Mutating a minibinder against a DUF3576 protein

Our target is the DUF3576 domain-containing protein from Bosea caraganae.

Target sequence: MPPGSEEALQQAKEQEPLIRRMIAQALVNANEMKAGPFSPRARVSSATITGPNVHQDPITGGWAVLFCVNAQSKRNFSETIQKQIAVYKTANGWRLSGRNLQGGIDCGKETKPFTDLITLASELADAHDQAKQ

Starting binder: MLEVEFDARERAALEEVLRLADPDDPIRVEPIRVRRGRSLVRITPEIKRALKRVRERTPDGDEPFDAVYFAILGADQRQRRR

Predicted starting complex, target first:
Amino acid sequence: MPPGSEEALQQAKEQEPLIRRMIAQALVNANEMKAGPFSPRARVSSATITGPNVHQDPITGGWAVLFCVNAQSKRNFSETIQKQIAVYKTANGWRLSGRNLQGGIDCGKETKPFTDLITLASELADAHDQAKQ
Amino acid sequence: MLEVEFDARERAALEEVLRLADPDDPIRVEPIRVRRGRSLVRITPEIKRALKRVRERTPDGDEPFDAVYFAILGADQRQRRR
Repeated sequence: MPPGSEEALQQAKEQEPLIRRMIAQALVNANEMKAGPFSPRARVSSATITGPNVHQDPITGGWAVLFCVNAQSKRNFSETIQKQIAVYKTANGWRLSGRNLQGGIDCGKETKPFTDLITLASELADAHDQAKQ
Repeated sequence: MLEVEFDARERAALEEVLRLADPDDPIRVEPIRVRRGRSLVRITPEIKRALKRVRERTPDGDEPFDAVYFAILGADQRQRRR
């Protein structure tokens, strides 16, 4: 077992609610989720999150915590969103990298509803729609 | 040493990230192999240091960096799975 991996996993699990909120906030700010001149804000009808899974960061040798998000969203048309997320801790807090699914990474086995994303997207879309009236 | 296969978009992203790391003397990408637009690149310690430097200087959500990062991460995971 790599040194420090159990500690990194435990820390990620303890801070998972914060990390989930960070991921949700990053996703709703993505271009495919935001409103445009001719597009409403996206709403999310279903979402899951898989993780955490700890992996030694191939760039630094430290620890990255991996999550995979699957969601069904609609702005103008229904879209499947599949994102790979890595978070890592710095002196200034958690940093995040994310990308659309490509080639797949292993995010672990624990899959849960990702209600943070559903709720946040709905709140932002409601607010946006109300402001347009 | 980790070897990563980059598609054309990821290869361009890698070149952009390396340029950002040292605009005056960027590391040149010299693939081991190129086939059908896919480049096999050895991730040297010099490249790792450059990537770390760019990560530290850029905000979350930088698309070129994230593309490179996940290509490397995915390759590393696959290599470690046995």

None of the binders here has been made or tested, so every structure and every effect on binding is a prediction.

We begin with R80→Q in the binder's third helix, and predicted affinity is essentially unchanged. The arginine hydrogen-bonds to target Q56, whereas the glutamine only grazes target H55. That bond appears to be worth little, and the starting design remains our incumbent, the best design so far.

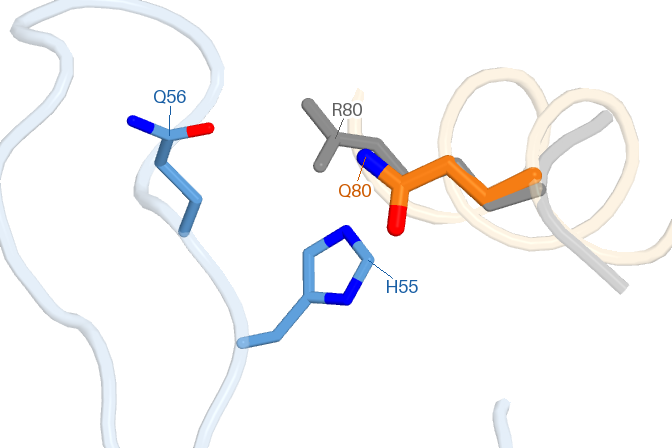
R80→Q beside target H55 and Q56, with the old side chain gray, the new one orange and target residues blue, as in all the close-ups. The close-ups each come from a single predicted structure, whose polar contacts are dashed; the text goes by what most predictions agree on, which may be fewer bonds.

On the same helix we try I72→M, and predicted binding is stronger. Both side chains rest on target P58, so the local contact alone doesn't explain it. Nearby, binder Y69 gains packing against target P58 and Y88, and binder R55 against target I59, although R55's hydrogen bond to Y88 and some other contacts go. Perhaps the flexible methionine lets its neighbors settle more snugly. This variant becomes the incumbent.

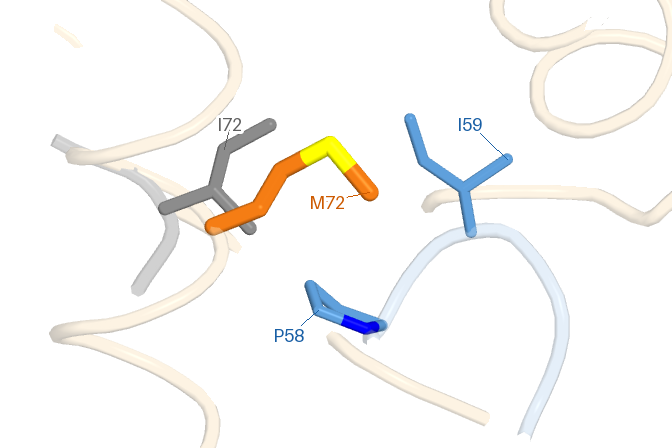
I72→M with target P58 and I59.

F70→V, also in the third helix, ranks lower. The phenylalanine spreads over the target's strands at Q84 to A86 and S97 to R99, and reaches I105. Valine touches only G98 and I105. Since glycine leaves room for a flat ring to lie against a sheet, the likely problem is that valine is too small to cover this surface.

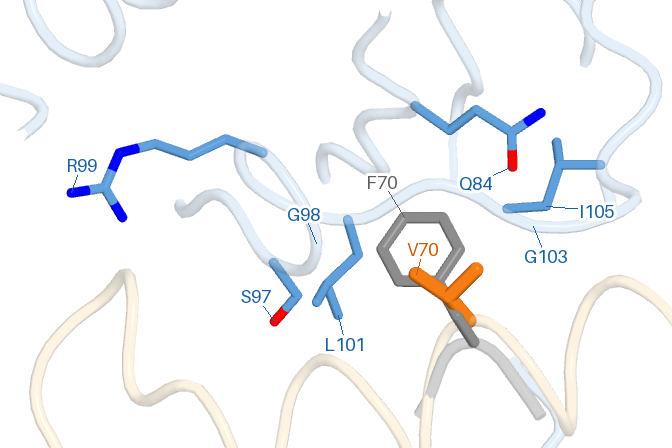
F70→V near target Q84, S97, G98, R99 and I105.

Now we combine D66→Y, F70→T and Q77→T, and predicted affinity is far lower. Tyrosine packs along target L96 to R99 but lacks the aspartate's hydrogen bonds to S97 and the G98 backbone. T70 touches only target N100, and T77 hydrogen-bonds to target H55. Losing the phenylalanine plausibly contributes, but we can't divide the blame.

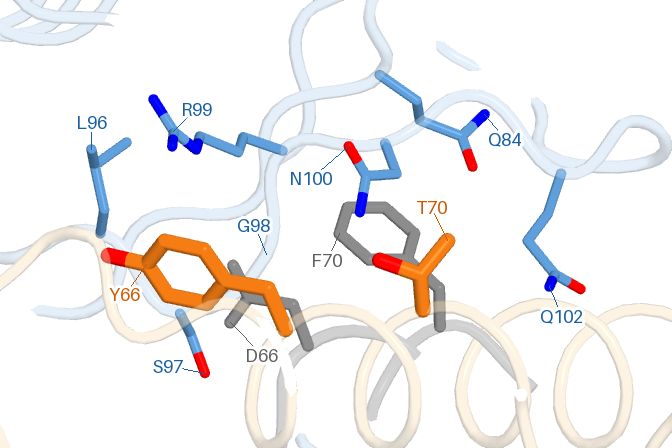
F70→T and D66→Y near target Q84 and L96 to N100.

The variant with D60→S, Y69→R and Q77→A is strongly disfavored by the calculation. In the loop before the third helix, serine gives up the aspartate's salt bridge to target R95 and its hydrogen bond to the L96 backbone. A77 packs on target H55 and I105. R69 pairs with target D57, but the pose shifts and binder R55 loses its own salt bridge to that residue, so the arginines may be competing.

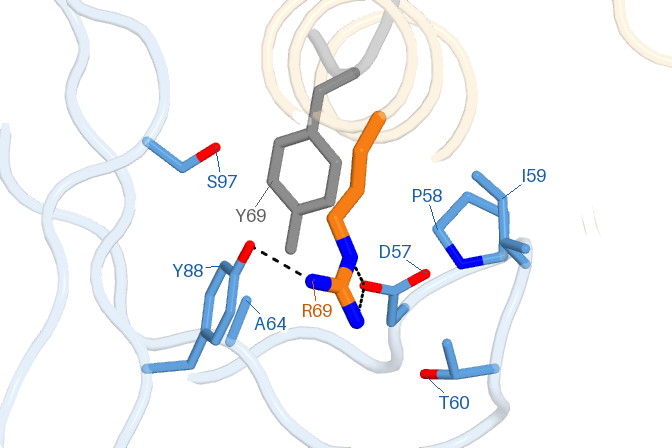
Y69→R among target D57, P58, I59 and Y88.

With D66→E alone, predicted binding stays about level. The longer acid trades hydrogen bonds at target S97 and G98 for a salt bridge and a backbone hydrogen bond at R99. One set of polar contacts seems to substitute for another, and the incumbent keeps its aspartate.

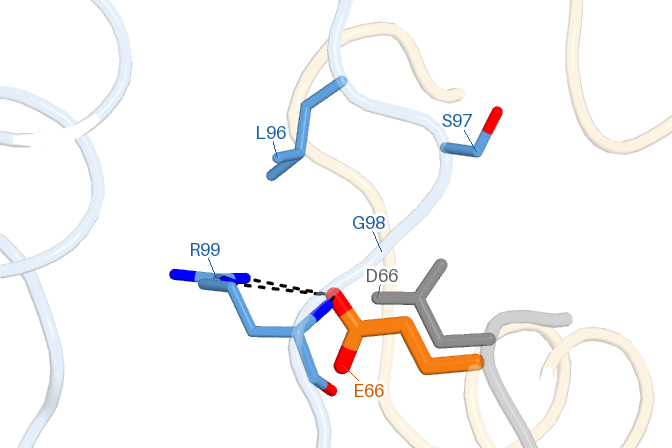
D66→E along target L96 to R99.

In the second helix, L51→F is expected to give a weaker binder. Either side chain packs on target I59, so the ring finds no new partner. Other contacts shuffle, with binder Y69 leaving target Y88, but they offer no clear explanation.

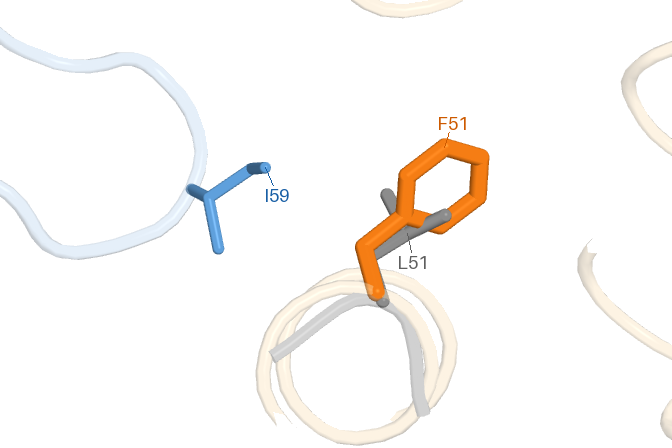
L51→F against target I59.

Next come F65→L, D66→N and F70→L, and the variant ranks far lower. L65 loses hold of target I59, N66 touches target S97 without the old hydrogen bonds, and L70 covers only target G98 and R99. These substitutions look conservative, yet each thins the interface, and the losses may add up.

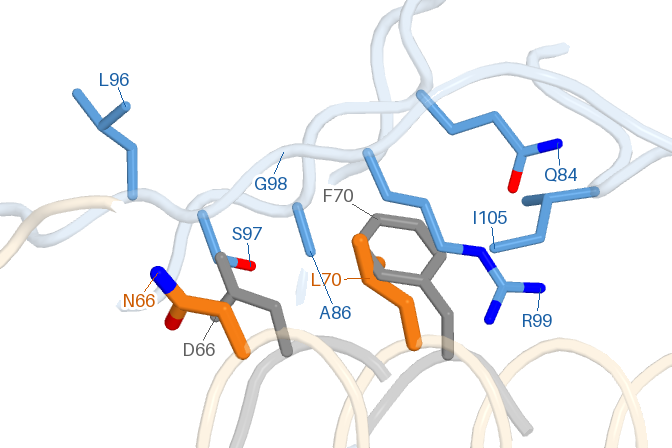
F70→L and D66→N near target Q84, A86 and L96 to R99.

We turn to P64→A, D76→L and Q77→E, all in the third helix, and predicted affinity is higher. Position 64 has no lasting target contact either way. D76 only skims the target, while leucine packs on its Q56 and P58, a sensible pairing of a nonpolar side chain with a proline ring. E77 exchanges a hydrogen bond to the backbone of target D106 for one to H55. No mutation can take sole credit, and all three enter the incumbent alongside M72.

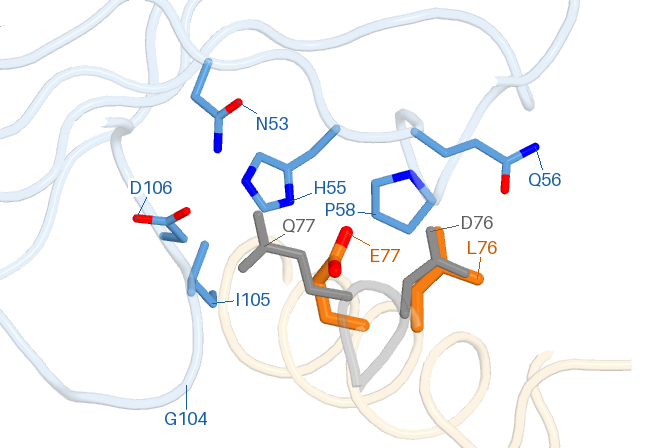
Q77→E and D76→L near target H55, Q56, P58 and D106.

Back in the second helix, R55→W makes predicted binding much weaker. Tryptophan keeps the backbone hydrogen bond to target R95 and packs on T60, Y88, T90 and R95. But it loses the arginine's salt bridge to target D57 and its packing on I59. Extra bulk apparently cannot make up for them.

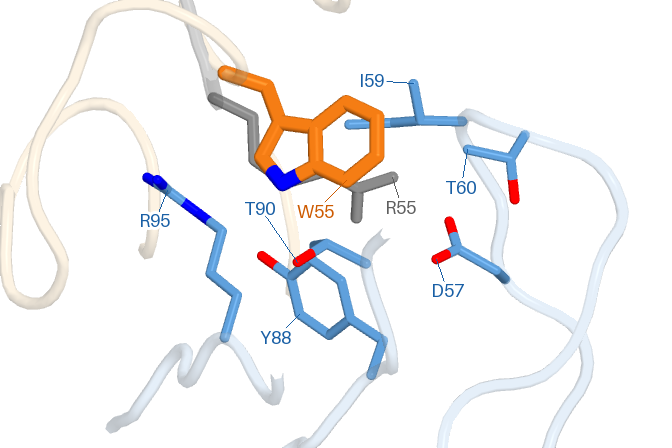
R55→W among target D57, I59, T60, Y88, T90 and R95.

Y69→R returns, this time alone, and ranks far below the incumbent. The tyrosine lies across target D57, P58, I59, A86, Y88 and S97. The arginine variant cannot be placed reliably on the target, so we can't describe its contacts. We can infer that this partly nonpolar patch suits a ring better than a flexible, charged chain, even with D57 close by.

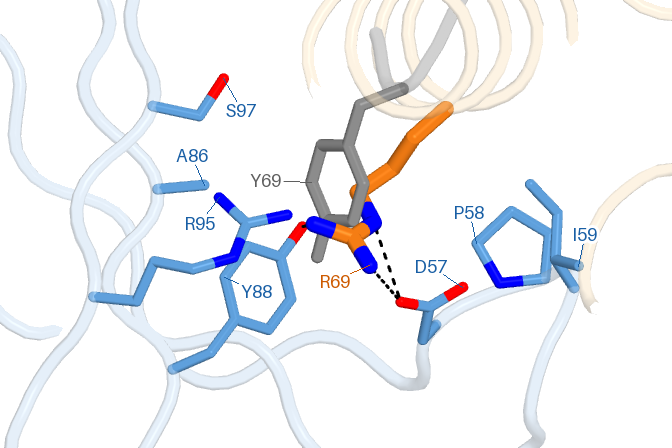
Y69→R with target D57 to I59, A86, Y88, R95 and S97.

Together, L2→R, F70→H and G74→S are expected to make a much weaker binder. Positions 2 and 74 hardly engage the target before or after. Histidine leaves the phenylalanine's site on the strands for target L101 to G103 and I105, and binder D60 loses its salt bridge to target R95. A smaller, polar ring may be a poor substitute, though this variant doesn't isolate it.

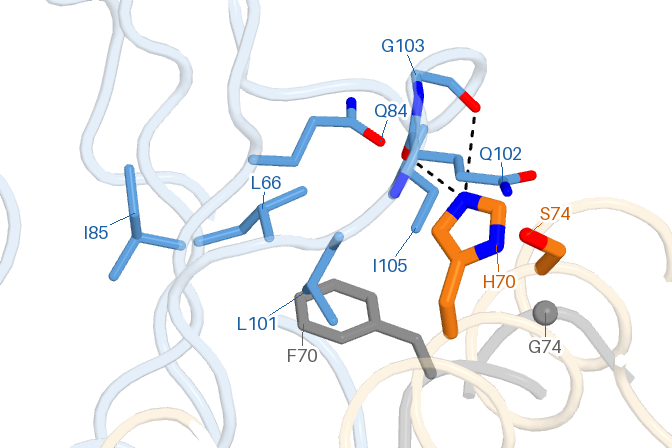
F70→H and G74→S near target L66, Q84, I85, L101 to G103 and I105.

For L51→A, P59→F and D60→L, predicted affinity is much lower. Alanine no longer reaches target I59, and the new phenylalanine finds no stable partner. L60 merely brushes the target, without the salt bridge to R95 or the hydrogen bond to the L96 backbone. As with serine earlier, removing this acid accompanies a large drop, but again among other mutations.

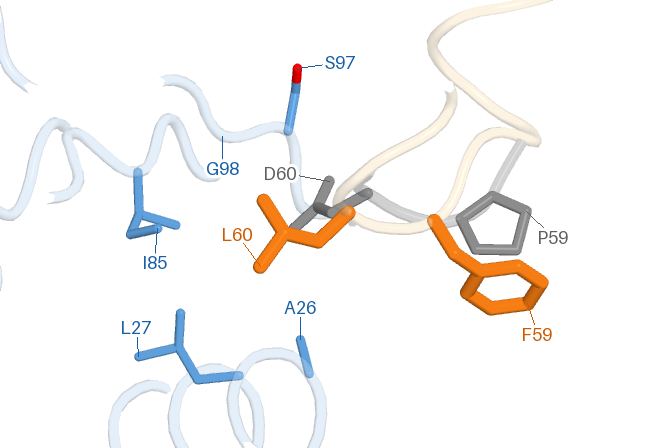
D60→L and P59→F near target A26, L27, I85, S97 and G98, with the old binder laid onto the new pose.

The combination of L2→M, F65→Y and L76→V is disfavored by the calculation. M2 now packs on target P58, and Y65 adds target R95 to its contact with I59. However, the shorter V76 keeps target P58 but not Q56, and binder Y69 slips off target I59. With gains and losses mixed, the cause is unclear.

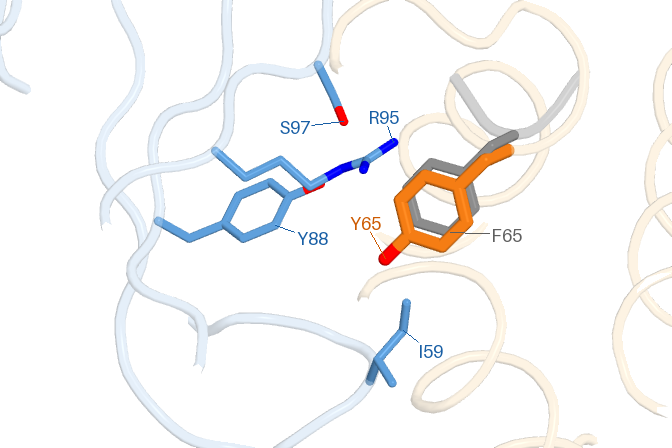
F65→Y near target I59, Y88, R95 and S97.

With E56→D, G61→R and F70→Q, we get far weaker predicted binding. D56 adds hydrogen bonds to target Y88 and R95, while R61 makes only glancing contact. Like histidine, Q70 moves off the strands toward target L101 and Q102. The pose shifts, and binder D60 and D66 lose polar contacts with target R95 and S97. The new hydrogen bonds seem unable to offset that disruption.

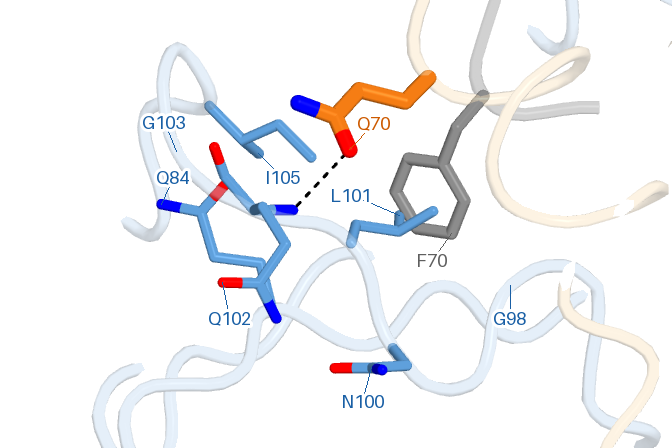
F70→Q near target Q84, G98 and N100 to G103.

R55→Y ranks much lower. Tyrosine packs on target T60, Y88 and R95, but loses the D57 salt bridge, the I59 packing and the backbone hydrogen bond to R95. Tryptophan keeps that backbone bond and also falls far, which points to their shared losses, probably the charge pairing above all.

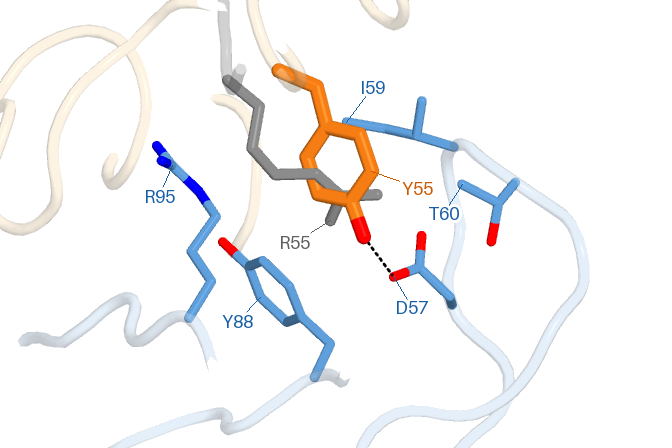
R55→Y among target D57, I59, T60, Y88 and R95.

Our best design is therefore the incumbent carrying P64→A, I72→M, D76→L and Q77→E. It ranks far higher than the start, and its interface is predicted with confidence.

Final binder: MLEVEFDARERAALEEVLRLADPDDPIRVEPIRVRRGRSLVRITPEIKRALKRVRERTPDGDEAFDAVYFAMLGALERQRRR

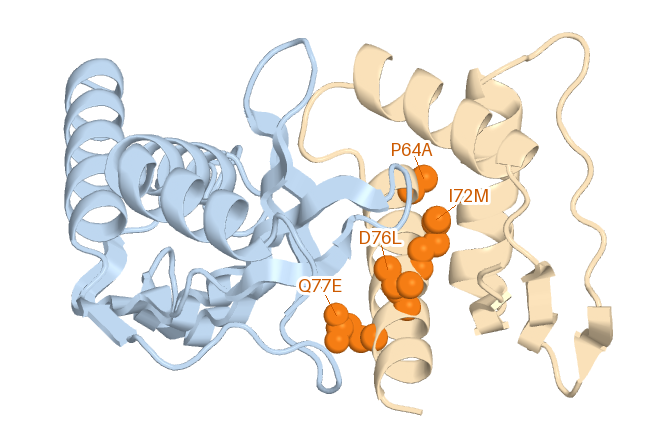
The whole final complex, with the target pale blue, the binder pale orange and side chains that differ from the start as orange spheres.

So what does this target want? The predictions favor a pair of aromatic side chains on the binder's third helix: phenylalanine at 70 over the strands around target A86 and G98, and tyrosine at 69 between target P58 and Y88. They also favor nonpolar packing around target P58 and I59, supplied by binder L51, F65, M72, L73 and L76. Glutamate at 77, facing target H55, is supported only as part of a group of mutations.

Around that core, the calculation prefers matched charges: binder R55 against target D57 and, on less direct evidence, binder D60 against target R95. Either acid serves at binder position 66, and the arginine at 80 appears dispensable. The changes to avoid, on these predictions, are smaller or more polar side chains at 70, arginine at 69, an aromatic ring in place of R55 or L51, and probably the loss of the acid at 60.